Mutating a minibinder against a PepSY domain-containing protein

The target is a PepSY domain-containing protein: MYENYYHGNPRQMYRQRITKQQAQEIALNRVPGQIQHIDMDLENGVLVYEVFILTSDNRIIEVEILAKSGQILKVEQENDYD

The starting minibinder is: MKRRIRRQTRLLGMFKGLLAIFERLGVPEAPILRPMIAFHERLLREFAKQPPDSPEARAYMRMAESVSISILEIISDVLLDLRRAA

Structure prediction before any mutation:
């Protein structure tokens, strides 16, 4: 926990990111279903959570969420999830 | 599992590339990141040694994913600082 705050961003010394649990909650509020897994990625230099949800009609939906704020960036069906 | 393997392999490549840049720039996080990235690579190599879909393979993948999140958090902070300095 203290490693995340040492000196990477000296003017913001408190939590700058939503947690994995918060990202899951945000994704489920948008797309009801069962979470299959969650990952993190850098897309165009921006840190995102990617939450994969199995819906009741057996589709996998990916919800991309900005890690800094919880803003949903993308909601789309994942056709090659295995 | 195939999607998860592809993502972690791509992330490892990105981590190594960014580490090289951060080392050239003298970023203080580079010596912290180097062992973390080496550990991530080791976890993926250990994953590849396991029987497919074994409990051991799943454990190594979960560990690799957890480590990748920690690495990404540090990298993101460094990139934010570099953008502000520019």
């Amino acid at each position: 926990m203290y490693e995340n705050y040492y000196h990477g961003n000296p003017r913001q010394m408190y939590r700058q990111r939503i947690t994995k649990q918060q990202a899951q909650e945000i994704a489920l509020n948008r797309v009801p279903g069962q979470i299959q897994h969650i990952d993190m990625d850098l897309e165009n230099g921006v840190l995102v959570y990617e939450v994969f949800i199995l819906t009741s009609d057996n589709r996998i939906i990916e919800v991309e969420i900005l890690a800094k704020s919880g803003q949903i960036l993308k909601v789309e069906q994942e056709n090659d999830y295995d | 599992m195939k999607r998860r393997i592809r993502r972690q392999t791509r992330l490892l490549g990105m981590f190594k590339g960014l580490l090289a840049i951060f080392e050239r720039l003298g970023v203080p996080e580079a010596p912290i990141l180097r062992p973390m990235i080496a550990f991530h690579e080791r976890l993926l190599r250990e994953f590849a040694k396991q029987p497919p879909d074994s409990p051991e393979a799943r454990a190594y993948m979960r560990m690799a994913e957890s480590v990748s999140i920690s690495i990404l958090e540090i990298i993101s902070d460094v990139l934010l600082d570099l953008r502000r300095a520019a």

Every structure and every effect on binding here is computed rather than measured, and rests on a model's judgment of the interface.

The binder's Asp77 forms a salt bridge with target Arg17. Can D77Q be regarded as beneficial for engagement of the target?

Prediction: No, it is detrimental. The mutant cannot be placed reliably on the target, perhaps because neutral glutamine gives up the charge pairing. The starting sequence remains the working design.

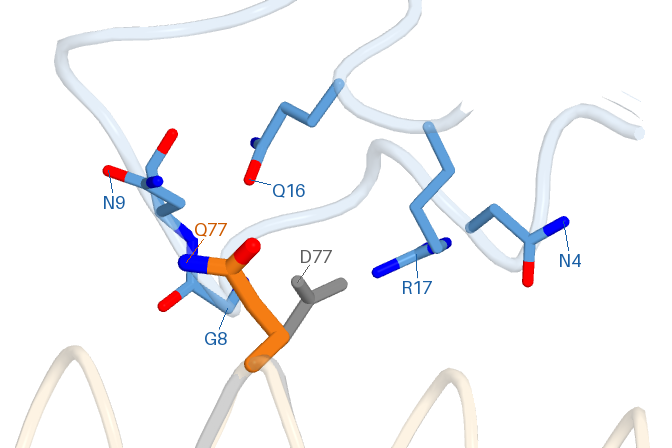
D77Q is overlaid on the earlier design's pose, with the old side chain gray, the new one orange, and target residues including Gln16 and Arg17 blue. Throughout, dashed lines are the polar contacts of just the one model drawn; the discussion ignores those that don't recur across predictions.

Glu29, in a binder loop, has no steady contact with the target. Does E29L make this binder stickier?

Prediction: No, about equally sticky. Leucine finds no lasting partner either, which probably explains the indifference. The mutation is dropped.

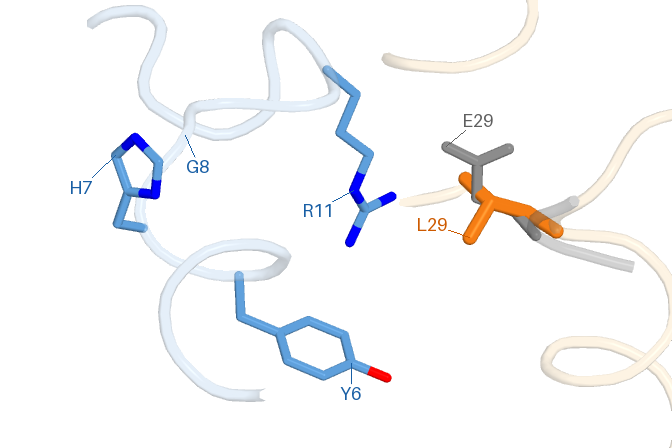
E29L is shown with target Tyr6, His7 and Arg11.

On binder helix 3, Ser76 rests against target Leu47, while Ile74 makes no consistent contact. Is the I74M/S76L mutant's binding stronger or weaker?

Prediction: Much weaker. No dependable pose emerges. Leucine may crowd the space beside target Leu47, but either mutation could be responsible, and neither is kept.

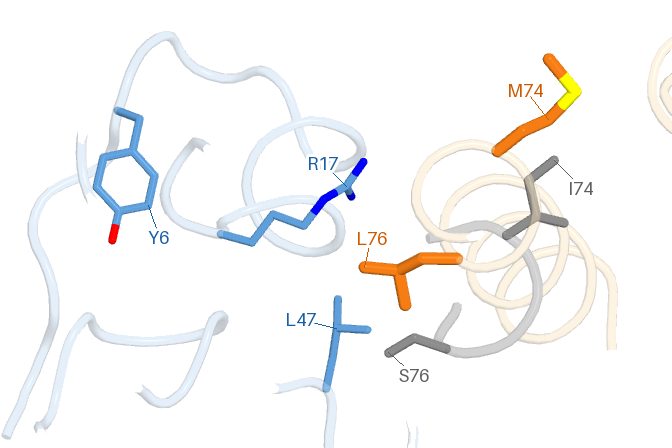
I74M and S76L are shown with target Tyr6, Arg17 and Leu47.

Leu72, on binder helix 3, nestles against target Met40, Asp41 and Leu42. Is the L72H mutant likely to gain or lose affinity?

Prediction: Likely to lose affinity. Its placement becomes uncertain, suggesting that a polar ring suits this largely greasy patch of strand poorly. Leucine stays.

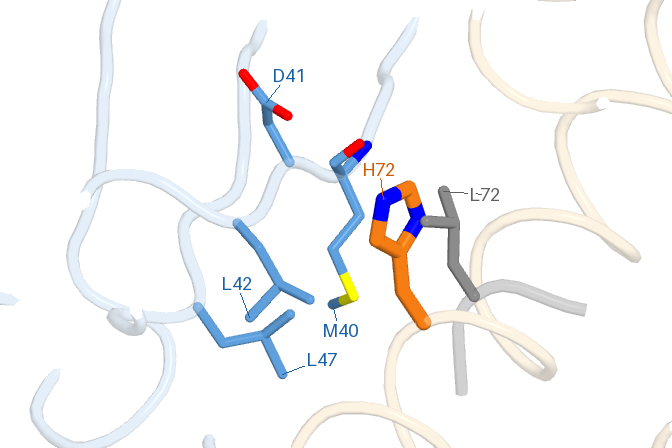
L72H is shown with target Met40, Asp41, Leu42 and Leu47.

Can L72Y, which replaces the same leucine, be regarded as beneficial for engagement?

Prediction: No, it is highly detrimental. The model finds no convincing arrangement. Tyrosine's large ring is plausibly too bulky for the site, and the working design is unchanged.

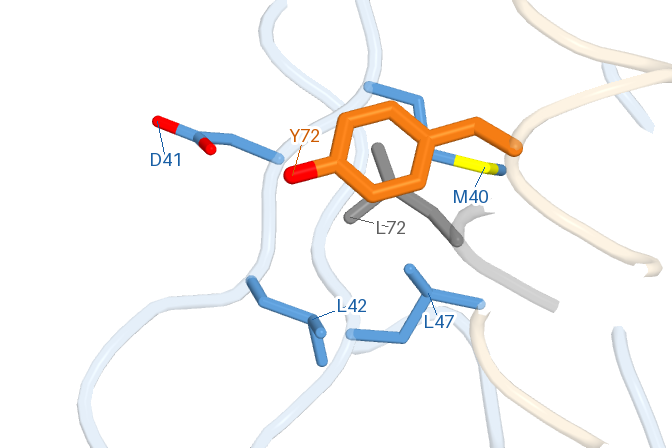
L72Y is shown with target Met40, Asp41, Leu42 and Leu47.

Arg3, on binder helix 1, lies against target Phe52 and Glu78, forms salt bridges with Glu62 and Glu78, and makes a backbone hydrogen bond to Asp82. Does R3H make the binder stickier?

Prediction: Yes, stickier. His3 sits against target Phe52 and Tyr81, and binder Gln8 gains a hydrogen bond to target Asp39. A compact ring among aromatic neighbors seems to outweigh the lost salt bridges. R3H enters the working design.

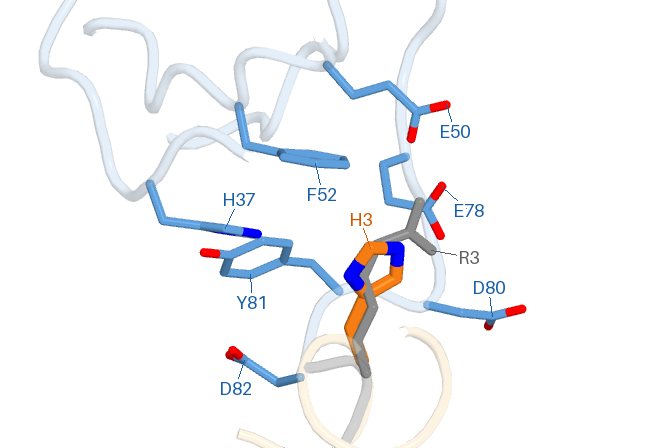
R3H is shown with target Phe52, Glu78, Tyr81 and Asp82.

Near the end of binder helix 3, Arg84 leans on target Tyr14 and hydrogen-bonds to it. Is the R84E mutant's binding stronger or weaker?

Prediction: Neither; about equal. Glutamate loses the packing but still hydrogen-bonds to that tyrosine, so charge appears unimportant here. Arginine stays.

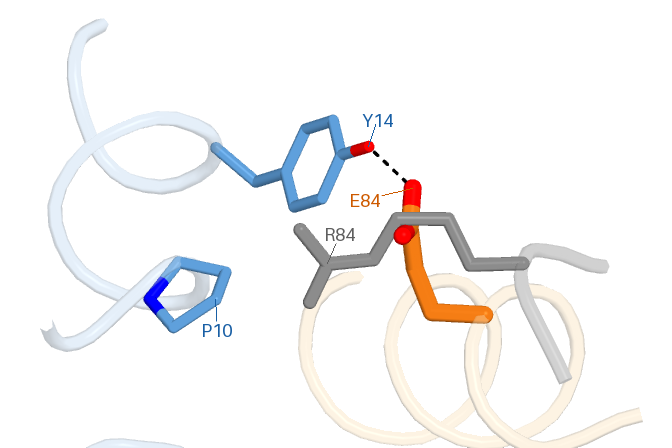
R84E is shown with target Pro10 and Tyr14.

Binder Leu72 still spans target Met40, Asp41 and Leu42. Is the L72I mutant likely to gain or lose affinity?

Prediction: Likely to lose affinity. Of the three, isoleucine reaches only Met40. It is as greasy as leucine but branches nearer the backbone, so shape apparently matters. Leucine is retained.

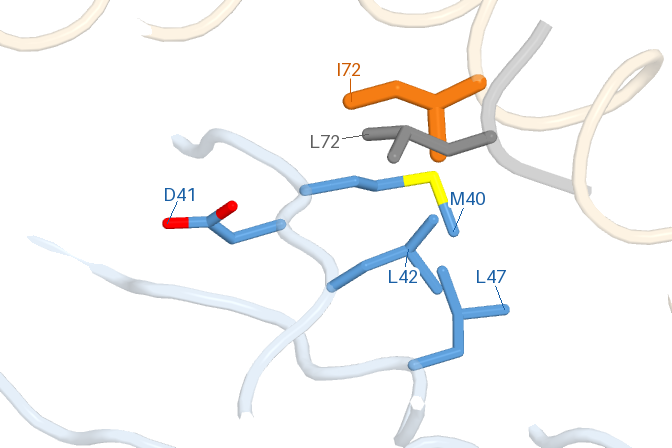
L72I is shown with target Met40, Asp41, Leu42 and Leu47.

Leu11, on binder helix 1, only grazes target Met40 and Asp41. Can L11Q be regarded as beneficial for engagement?

Prediction: No, it is inconsequential. Glutamine hydrogen-bonds to target Asp41 and the Met40 backbone, but these bonds may merely repay the cost of taking polar groups out of water. It is not adopted.

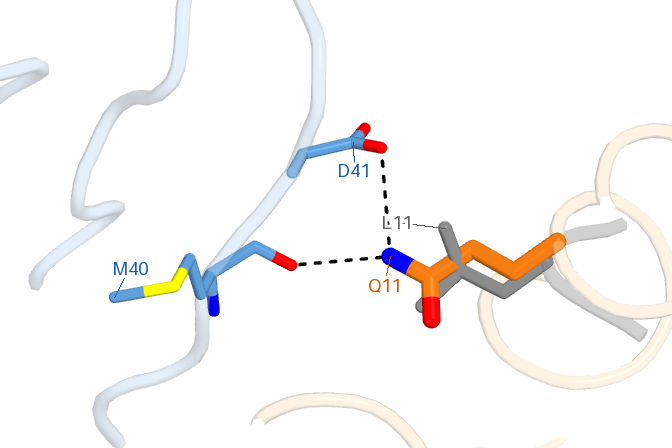
L11Q is shown with target Met40 and Asp41.

On the same binder helix, Arg4 contacts target His37, and Met14 contacts target Leu42. Does R4Q/M14V make the binder stickier?

Prediction: No, far less sticky. The complex has no trustworthy pose. Both replacements are shorter and may fail to reach their partners, though their effects cannot be separated. Both are discarded.

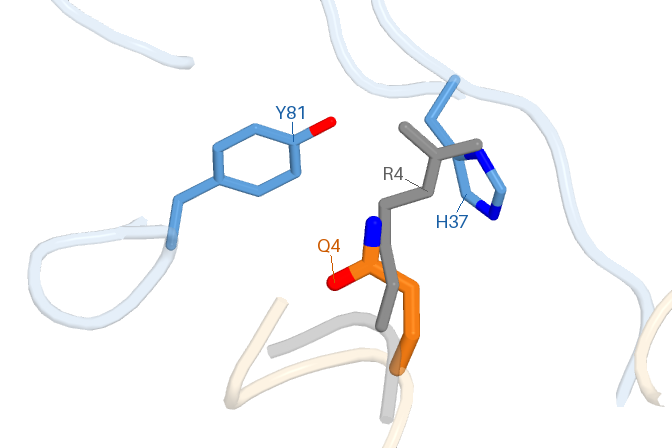
R4Q is shown with target His37 and Tyr81.

On binder helix 3, Ile69 touches target Met40, and Glu73 touches target Arg17. Is the I69D/E73I mutant's binding stronger or weaker?

Prediction: Stronger. Asp69 forms a salt bridge with target Lys20, and both new residues contact target Met40. The binder shifts: its Arg7 hydrogen-bonds to the target's Met40 backbone and its Leu79 meets target Gly45, while its His3 and Arg4 lose packing. Exchanging the acidic and greasy positions may match the surface better, though neither mutation can be credited alone. Both join the working design.

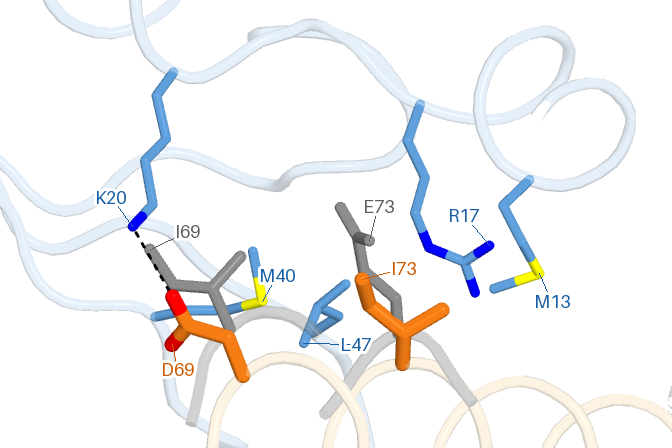
I69D and E73I are shown with target Arg17, Lys20 and Met40.

Binder Asp69 now pairs with target Lys20 and touches Met40, while binder Leu72 covers target Met40 through Leu42. Is the D69T/L72F mutant likely to gain or lose affinity?

Prediction: Likely to lose a great deal. No reliable binding position is found. Threonine cannot form the salt bridge, and phenylalanine may share tyrosine's problem of bulk. Either could explain the loss, and neither is kept.

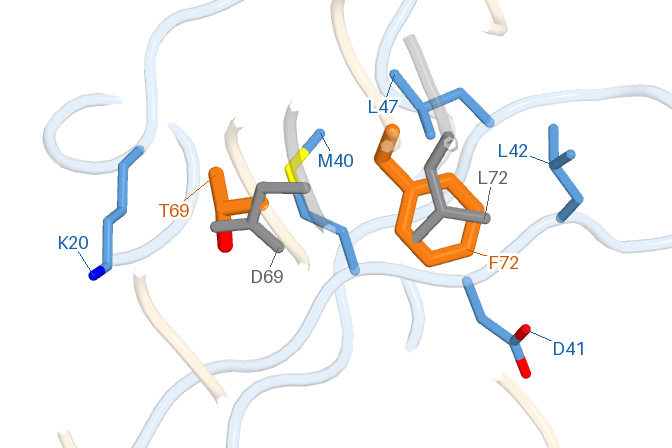
D69T and L72F are shown with target Lys20, Met40 and Leu42.

Arg7, on binder helix 1, lies along target Asp39, forms salt bridges with Asp39 and Asp41, and hydrogen-bonds to the Met40 backbone. Can R7H be regarded as beneficial for engagement?

Prediction: Yes, it is highly beneficial. His7 fits against both aspartates and preserves the backbone bond. Binder His3 also regains target Phe52 and Tyr81 and hydrogen-bonds to target Asp39. The shorter side chain may let the helix seat better, even without the salt bridges. R7H joins the working design.

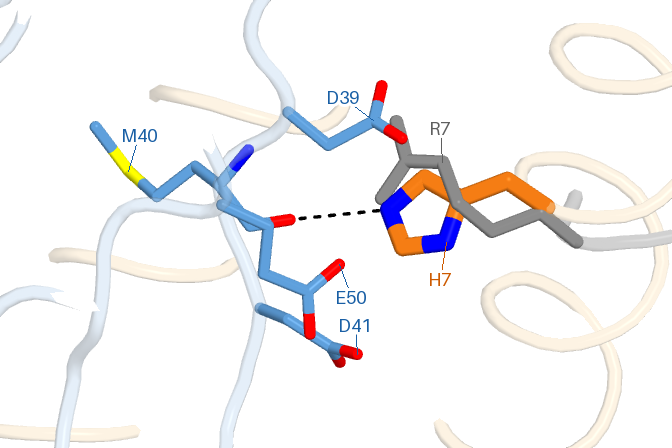
R7H is shown with target Asp39, Met40, Asp41 and Glu50.

On binder helix 3, Ser76 touches target Leu47, and Leu80 has no steady partner. Does S76D/L80E make the binder stickier?

Prediction: No, about equally sticky. Asp76 keeps that contact and pairs with target Arg17, while Glu80 meets target Arg15 and pairs with target Lys68. Surface salt bridges compete with water, which may be why they add little. Neither mutation is carried forward.

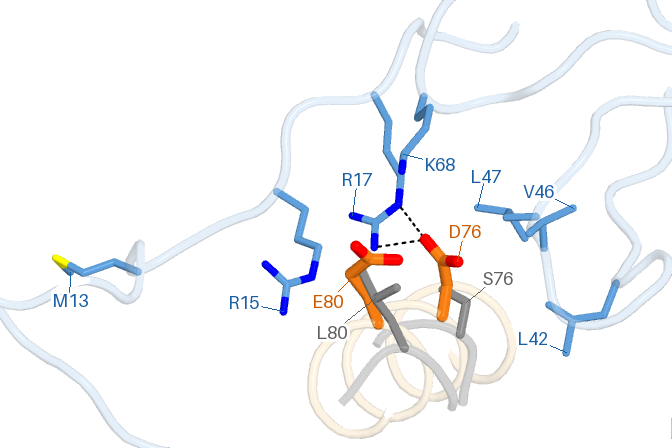
S76D and L80E are shown with target Arg15, Arg17, Leu47 and Lys68.

Asp81, on the same binder helix, forms a salt bridge with Arg11 in a target loop. Is the D81N mutant's binding stronger or weaker?

Prediction: Neither; about equal. Asparagine has no persistent contact, suggesting that this bridge is dispensable. The working design keeps aspartate.

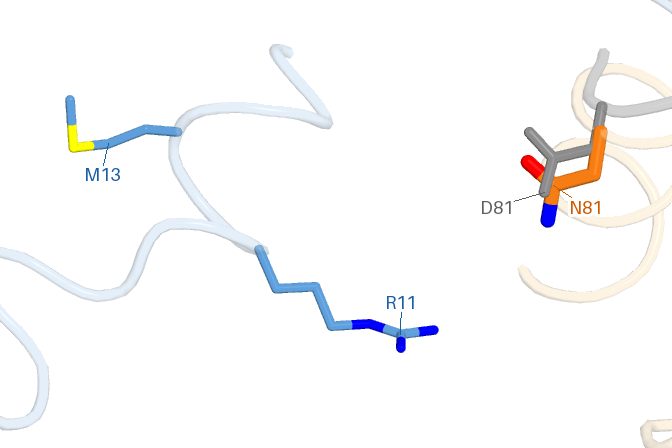
D81N is shown with target Arg11 and Met13.

Binder Met14 rests on target Leu42, while Arg83, on binder helix 3, just brushes target Asn44, Gly45 and Val46. Is the M14R/R83L mutant likely to gain or lose affinity?

Prediction: Likely neither; affinity probably holds. Arg14 forms a salt bridge with target Asp41 and hydrogen-bonds to the Leu42 backbone, while binder Leu83 finds no steady partner. The gains may be offset by the lost methionine packing and by lost backbone bonds from binder Met1 and Lys2 to target Asp82. The pair is set aside.

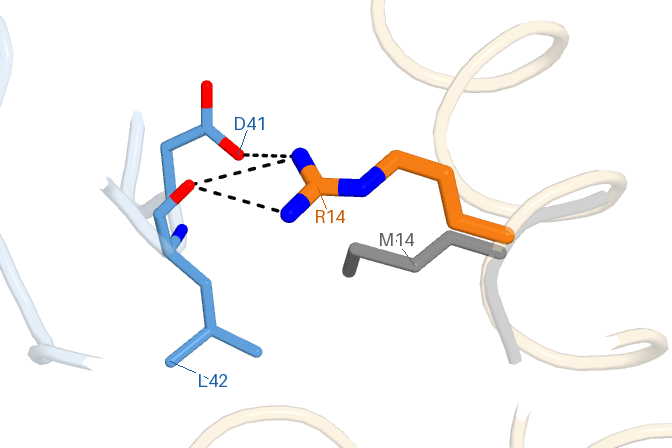
M14R is shown with target Asp41 and Leu42.

The best design carries R3H, R7H, I69D and E73I, and is predicted to bind far better than the start: MKHRIRHQTRLLGMFKGLLAIFERLGVPEAPILRPMIAFHERLLREFAKQPPDSPEARAYMRMAESVSDSILIIISDVLLDLRRAA

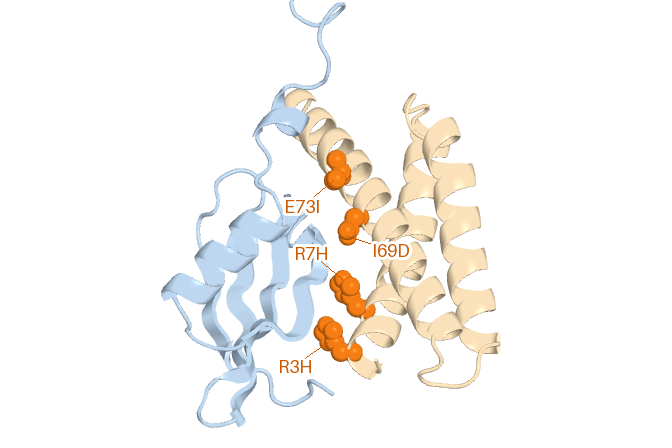
The final complex has the target in pale blue and the binder in pale orange, with side chains that differ from the start as orange spheres.

The predictions favor a binder whose first and third helices grip the target strand from Asp39 to Leu42. On helix 1, they prefer histidine to arginine at position 3, against target Phe52 and Tyr81, and especially at position 7, against target Asp39 and Asp41. On helix 3, they favor Leu72 over target Met40 and Leu42, along with an acidic Asp69 facing target Lys20 and a greasy Ile73 beside target Met40, the last two supported only as a pair. Aspartate is preferred to glutamine at binder position 77.

The predictions discourage rings or isoleucine at binder position 72, as well as the combinations I74M/S76L and R4Q/M14V. Extra hydrogen bonds and peripheral salt bridges bring little computed benefit, so a close fit along the target strand appears to matter most.